Student: The target is a heme-binding protein from Sporomusaceae.

Target sequence: MTVLTMKQCRQITDWVTDSTGKDGGQPVAVAICDGEGFLLSLVKMDGVPTKSVHFAQHKAYTAARMQTATDAFLARLQKENLDIQYFCDPKLAALPGGAPVYTPDGRVIGSVGISGRPSEEDQKLANAAAGLICFENK

Starting minibinder: SLSNYLRFASEAAMEAFLENTLRENGFSEADVARIDAEIVEEDDDGILVRLSLKNEEAFPSLLDMADFFTRLVEVARPYARRALEERRRQ

Predicted complex (target, then binder):
Amino acid sequence: MTVLTMKQCRQITDWVTDSTGKDGGQPVAVAICDGEGFLLSLVKMDGVPTKSVHFAQHKAYTAARMQTATDAFLARLQKENLDIQYFCDPKLAALPGGAPVYTPDGRVIGSVGISGRPSEEDQKLANAAAGLICFENK
Amino acid sequence: SLSNYLRFASEAAMEAFLENTLRENGFSEADVARIDAEIVEEDDDGILVRLSLKNEEAFPSLLDMADFFTRLVEVARPYARRALEERRRQ
């Protein structure tokens, strides 16, 4: 089975909210998409700015659609001198904090988007959260 | 708790990964000491190992822990791929 389940989404969002709720930092919003960029789960911690809920969703969407972490997508745009509008998708966001969920064989089957902290922190949290799920490929 | 699963051909292969492969990828002896490896299944195709972190509270911050785990998973990911695909086909 190669799709994220509700239980797996809950494992990811619980880890993120529990961990960020205890470390003394800012609250976050967490979005999880499937491999095609459709939203599966969204959790807003109390006190997070509303804009972060919006950004988390676009970060997750972008990580799934572009098959890469959103900090890497940003770096690609900068290196190649590309405008994000050239991709013809207004839902894309080149904001760090999105990470693909990989199967052990390297396929992207979903994504995590996190927003509410400085970009580097959002990305580190998304990377860890995206790596949390074990897949026994079937 | 942060964990991920990885299939090794044998316990000796798991030990070589922990002792050699991680060091070749920038993990110090102190870093390796932070990693817990538990064999959770053995069969004719090898062993299934749960990798996790010892004493998560000992990391300086959530972000340092998250970064360490991400590095671990990225190094470990190639080792699980073939065995899982073969088991799935059977």

Tutor: None of these binders has been made or tested, so every structure and binding effect here is a prediction.

Student: What is the verdict on L to N at binder position 62?

Tutor: Strongly detrimental, by prediction. In the parent sequence, L62 on the binder's third helix nestles against the target's W15, S19, T20, D23 and L125. With asparagine there, no reliable bound arrangement emerges. The side chains are similar in size, so the likely trouble is placing a polar amide against the greasy W15 and L125.

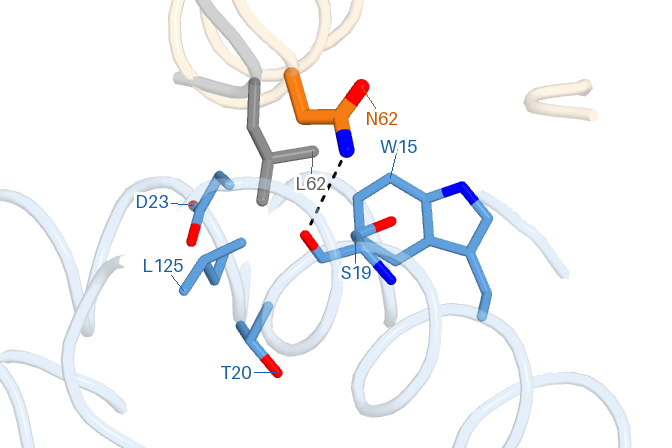
L to N at position 62 beside target W15, S19, T20, D23 and L125, with the old side chain gray, the new one orange and target residues blue. Throughout, dashed lines are the polar contacts of just the one model drawn; the description keeps to bonds found in a majority of the models.

Student: With R to L at position 88, is binding tightened or loosened?

Tutor: Seemingly neither, in the prediction. This position lies near the end of the third helix, where neither arginine nor leucine keeps in contact with the target. R88 stays.

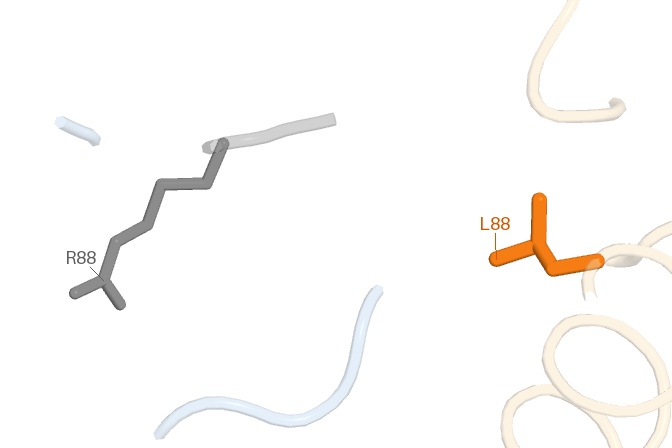
R to L at position 88, with the old binder laid onto the new pose and no target residue near enough to draw.

Student: Quick check on L to K at position 2: gain, loss or wash?

Tutor: A predicted loss. L2, in the binder's opening loop, rests against target W15 and L132. Lysine reaches the same residues, but the binder shifts, bringing its N4 against target G131 and its L48 against target P104. Those additions do not compensate, perhaps because a charged side chain suits that nonpolar patch poorly.

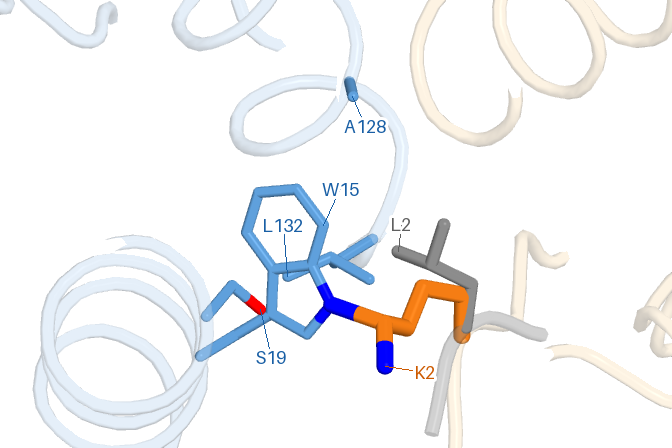
L to K at position 2, with target W15, S19, A128 and L132.

Student: Is the mutant with L to A at position 62 and L to F at position 84 worth synthesizing for tighter binding?

Tutor: No, it is predicted to bind worse. Alanine keeps only target S19 from the leucine's surroundings. Farther along the helix, F84 meets target T103, P104, D105 and F135, where L84 had no steady contact, and binder R88 forms a salt bridge with D105. However, binder N4 loses its hydrogen bond to the backbone of target G131. The space left at 62 plausibly outweighs the gains, though the changes cannot be separated here.

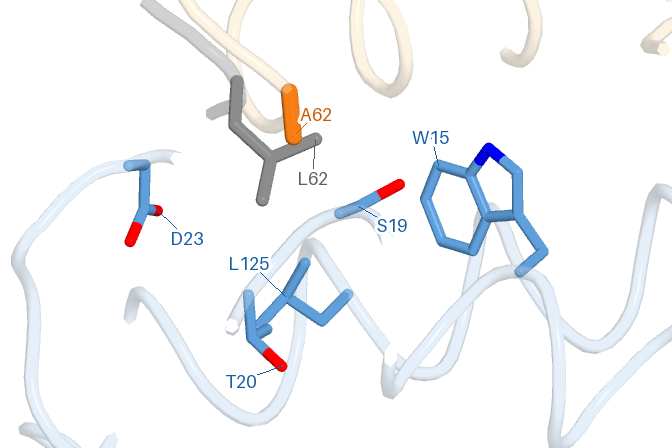
L to A at position 62, with target W15, S19, T20, D23 and L125.

Student: Summarise the binding consequence of L to H at position 62.

Tutor: Greatly reduced binding is predicted. The leucine's snug fit by target W15 and L125 gives way to a complex that cannot be modelled with confidence. Histidine has bulk, but its ring is polar, which suggests that filling the space is not enough.

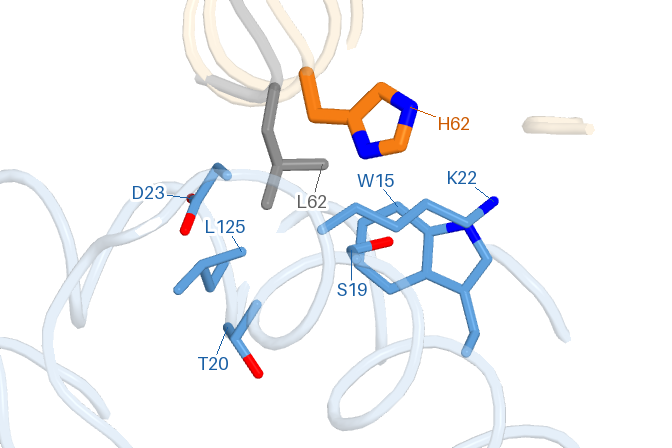
L to H at position 62, with target W15, S19, T20, K22, D23 and L125.

Student: Your verdict on N to G at position 4 with L to F at position 62?

Tutor: Neutral, as computed. Glycine, in the first strand, gives up the hydrogen bond to target G131 and only grazes target F135. Phenylalanine retains the leucine's partners except T20. The binder shifts, its Y5 leaving target C134 and its V73 meeting F135. A large nonpolar ring appears tolerable at 62, at least in this pairing. The parent sequence is unchanged.

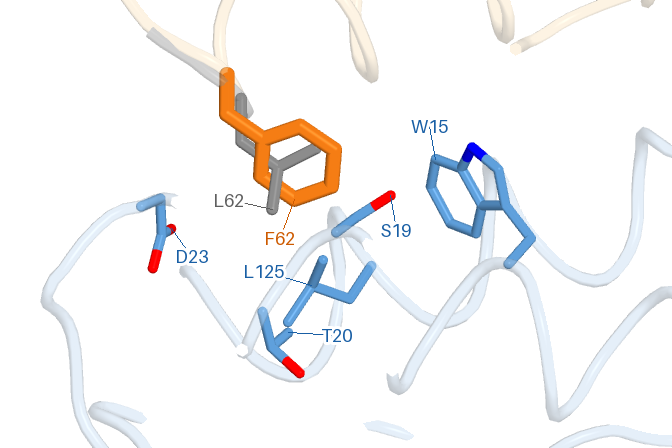
L to F at position 62, with target W15, S19, T20, D23 and L125.

Student: Do A to E at position 66 and R to Y at position 77 together tighten or loosen binding?

Tutor: They loosen it greatly, by the look of the prediction. Both are on the third helix, where A66 lightly brushes target K124 and A128, and R77 lies against target Y102 and P104. The mutant finds no convincing placement. Glutamate may force bulk and charge into a narrow gap, or the arginine may be missed; either could be responsible.

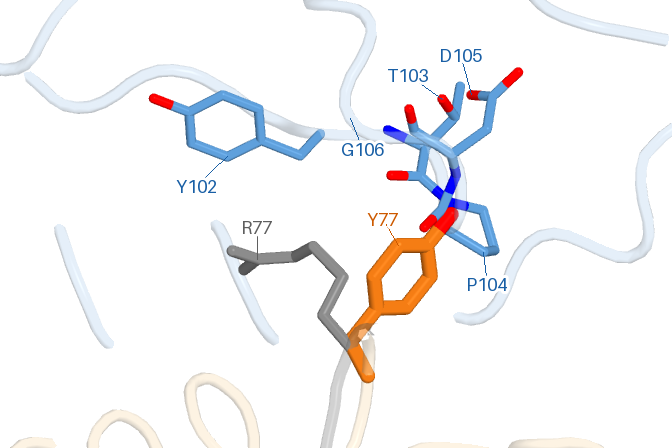
R to Y at position 77, with the mutant laid onto the earlier design's pose beside target Y102, T103, P104, D105 and G106.

Student: Gain, loss or wash for D to T at position 67 with T to S at position 70?

Tutor: A predicted wash. D67 leans on target K124, while T70 touches target N127 and hydrogen bonds to the backbone of A128. Their replacements only skim that target helix. As the binder shifts, its R7 gains a backbone hydrogen bond with target P104 and a salt bridge with D105, which may offset the losses. Neither change is kept.

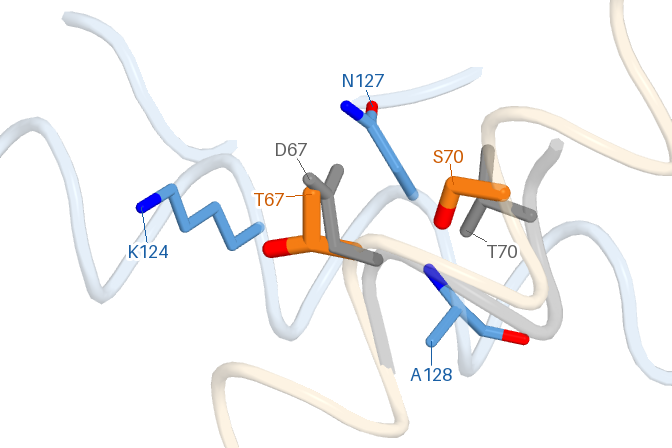
T to S at position 70 and D to T at position 67, with target K124, N127 and A128.

Student: If I want tighter binding, is Y to V at position 5 worth making?

Tutor: Yes, likely worth it, as predicted binding improves. Y5, in the first strand, contacts target C134; valine touches both C134 and P104. Binder N4 also settles against target G131, and binder R7 forms a salt bridge with target D105. Valine is compact and favors strands, so it may let this edge sit closer. This mutant becomes the parent sequence.

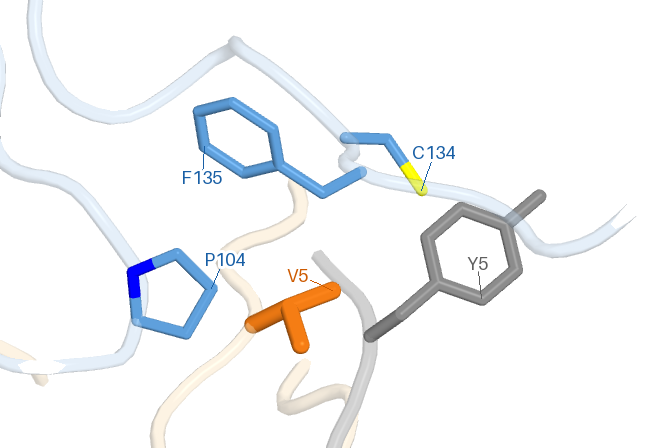
Y to V at position 5, with target P104, C134 and F135.

Student: Sum up what L to F at position 51 does to binding.

Tutor: Binding is predicted to be unaltered. Neither side chain at this third-strand position engages the target steadily. Binder F69 loses its contact with target G131, apparently at little cost. L51 remains.

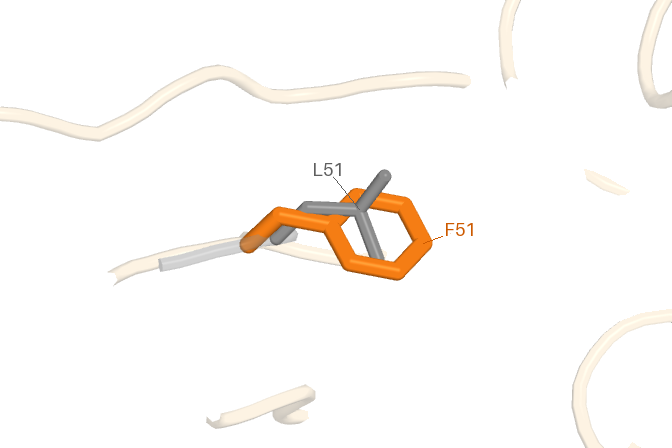
L to F at position 51, with no target residue close enough to show.

Student: And the verdict on L to E at position 62?

Tutor: Highly detrimental in the prediction. Glutamate makes a hydrogen bond to target S19 and a salt bridge with target K22, but abandons the leucine's packing against W15 and L125. Binder N4 and F69 also stop pressing against target G131. Polar bonds here seem a poor trade for buried nonpolar surface, probably because they must compete with water.

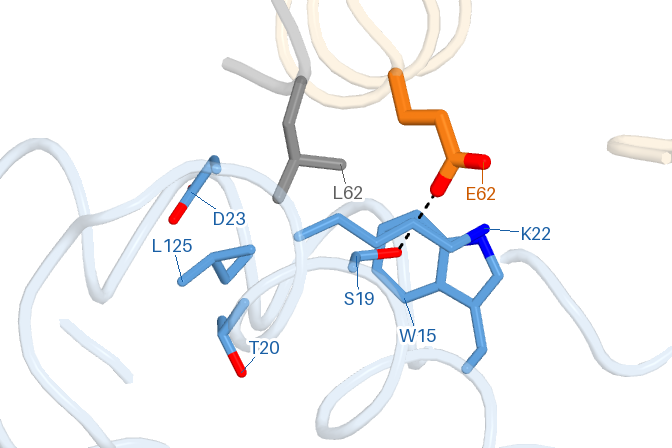
L to E at position 62, with target W15, S19, T20, K22, D23 and L125.

Student: With F to L at position 69, does binding tighten or loosen?

Tutor: Seemingly neither, as modelled. F69, on the third helix, covers target G131, whereas leucine meets target W15 in a shifted complex. Binder M65 also reaches W15, and binder D67 forms a salt bridge with target K124, but binder N4 loses its hold on G131. The exchanges appear to cancel, and F69 stays.

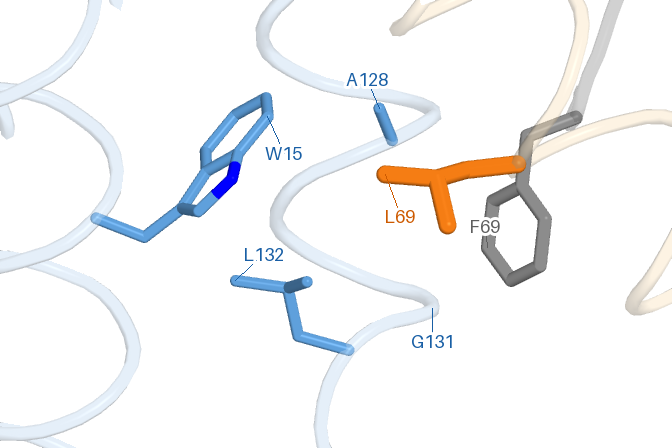
F to L at position 69, with target W15, A128, G131 and L132.

Student: A quick check on T to I at position 70 with R to H at position 81: gain, loss or wash?

Tutor: A large predicted loss. Isoleucine keeps the threonine's contact with target N127 and adds K124. Later in the helix, R81 only grazed target G106, whereas histidine hydrogen bonds to the backbone of target D105. Binder D67 gains a salt bridge with K124 too. These contacts do not explain the result. Losing the small, polar threonine may matter, but neither change is isolated.

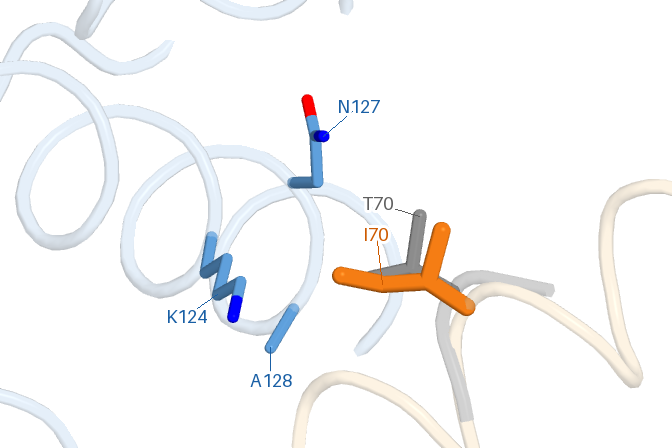
T to I at position 70, with target K124, N127 and A128.

Student: Would E to L at position 41 with L to A at position 62 be worth synthesizing?

Tutor: No, it is expected to bind far worse. E41, in the second strand, hydrogen bonds to target N137, which leucine can only brush. Alanine at 62 leaves target W15 and L125 and scarcely reaches S19. Both mutants carrying A62 fare poorly, consistent with a need for bulk, although each includes another change.

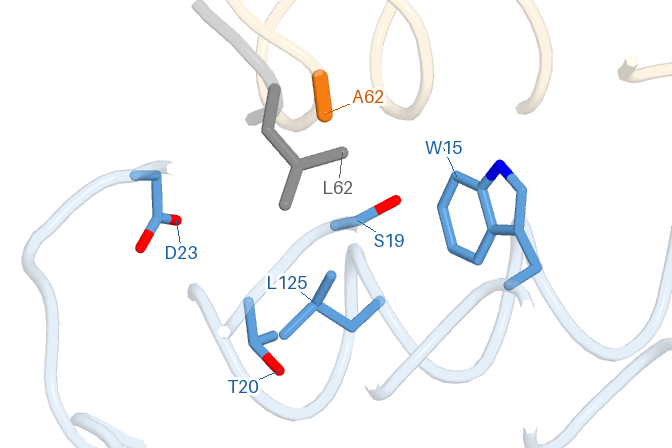
L to A at position 62, with target W15, S19, T20, D23 and L125.

Student: What is the binding consequence of A to L at position 66?

Tutor: Sharply reduced binding, by prediction. Alanine sits lightly against target K124 and A128, while leucine presses on W15, K124 and L125. New polar contacts form with target N137 and K124, but binder L62 loses W15 and binder N4 loses G131. The larger side chain seems to crowd out the existing fit. With the earlier glutamate mutant, this suggests keeping position 66 small.

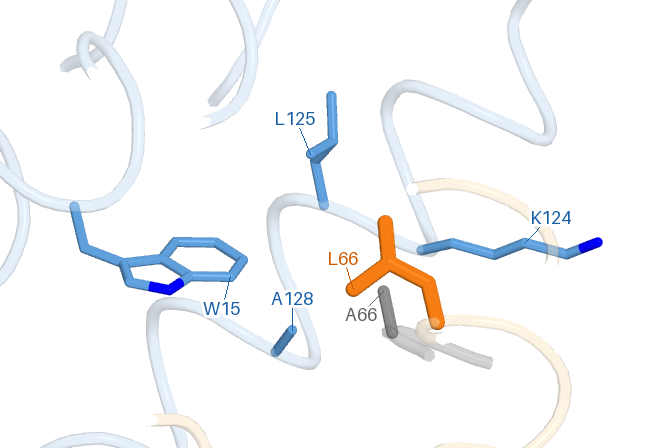
A to L at position 66, with target W15, K124, L125 and A128.

Student: Verdict on L to Q at position 6?

Tutor: Beneficial, as computed. L6, in the first strand, just brushes target P104, and glutamine has no lasting target contact. Binder L63 gains contact with target K124, while binder L2 leaves target A128 and binder R7 loses its salt bridge with target D105. That gives no clear reason for the improvement, which may be indirect. Q6 joins V5 in the parent sequence.

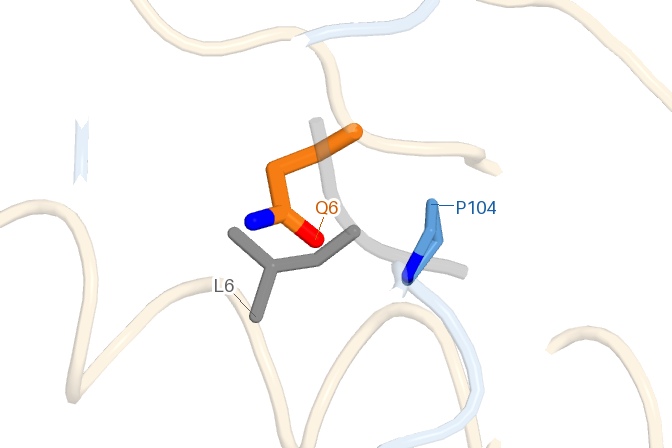
L to Q at position 6, with target P104.

Student: Is binding tightened or loosened by L to V at position 2 with S to G at position 3?

Tutor: Neither, by the look of the prediction. Valine meets target W15 and L132 as leucine does, and glycine, like serine, only skims target G131 and L132. Unlike the earlier lysine, valine keeps this loop contact nonpolar, which may be why it is tolerated. Neither change is carried forward.

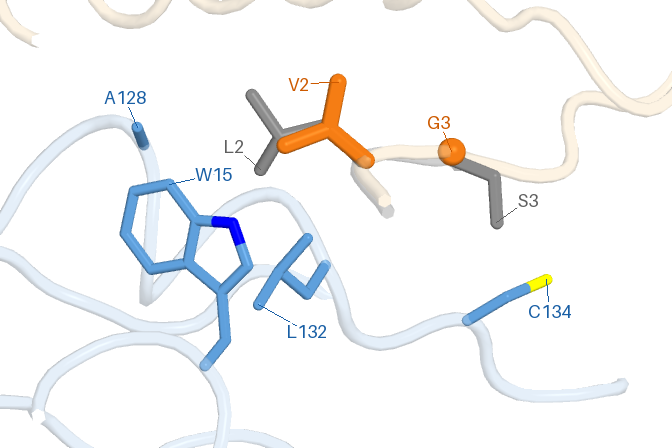
L to V at position 2 and S to G at position 3, with target W15, A128, L132 and C134.

Student: Gain, loss or wash for D to S at position 67 with R to Y at position 81?

Tutor: A predicted gain. Position 67 has only a faint contact with target K124 either way. In this parent sequence, R81 touches target D105 and hydrogen bonds to its backbone; tyrosine gives up that bond and lies against both P104 and D105. Binder R77 also gains P104, though binder R7 comes near the like-charged target K138. Aromatic rings often stack well on proline, but this pair alone cannot assign the credit. Both changes enter the parent sequence.

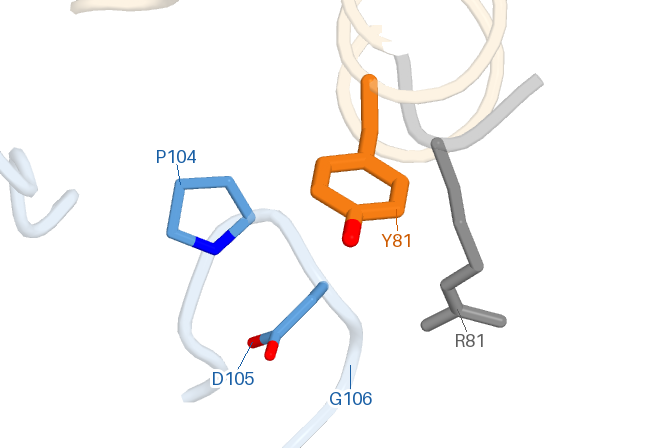
R to Y at position 81, with target P104, D105 and G106.

Student: Is Y back to R at position 81, keeping S67, worth making for tighter binding?

Tutor: No, it probably binds worse, according to the prediction. The tyrosine's contacts with target P104 and D105 vanish, and arginine finds no steady partner. Binder R77 also leaves P104 and binder L48 leaves target E136, though binder V5 gains target F135. This reversal isolates position 81 and supports a real contribution from tyrosine in the models, so Y81 stays.

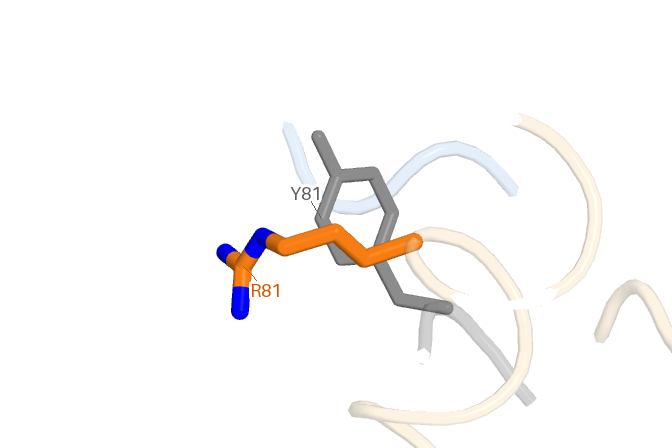
Y to R at position 81, with the old binder laid onto the new pose and no target residue within drawing range.

Student: Which design is best overall?

Tutor: The one carrying Y to V at position 5, L to Q at position 6, D to S at position 67 and R to Y at position 81. Its predicted binding is far better than that of the starting design, and its interface is modelled with confidence.

Final sequence: SLSNVQRFASEAAMEAFLENTLRENGFSEADVARIDAEIVEEDDDGILVRLSLKNEEAFPSLLDMASFFTRLVEVARPYAYRALEERRRQ

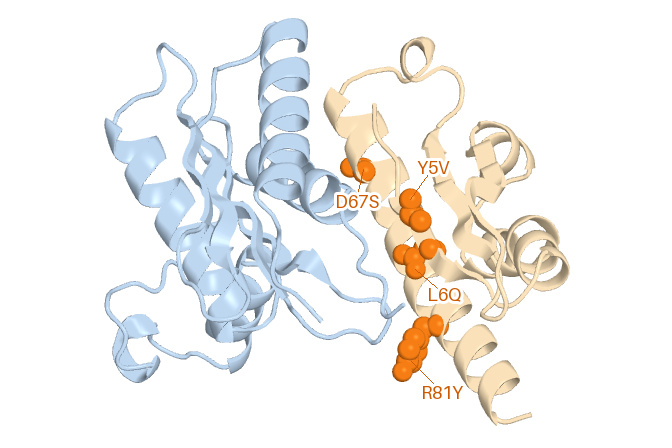
The whole final complex, with the target pale blue, the binder pale orange and side chains that differ from the start as orange spheres.

Student: So what does this target want from a binder?

Tutor: The predictions favor a large nonpolar side chain at binder position 62, against target W15 and L125. Leucine serves, and phenylalanine looks tolerable. Position 2 suits leucine or valine beside target W15 and L132, and position 66 appears to need something as small as alanine. Along the same target helix as L125, binder L63 meets E121 and K124, F69 covers A128 and G131, and T70 and N4 hydrogen bond to the backbone.

Near target P104, the predictions favor tyrosine at 81, with R77 alongside, and compact valine at 5. Glutamine at 6 is favored for unclear reasons, and serine at 67 has no demonstrated benefit of its own. At the edge of the final model, binder R7 pairs with target E136, and binder E41 and D43 with target K138, though their value is not established.

The predictions argue against polar or charged residues at 62, probably alanine there too, lysine at 2 and bulk at 66. New hydrogen bonds or salt bridges do not appear to repay disturbing the nonpolar fit around target W15.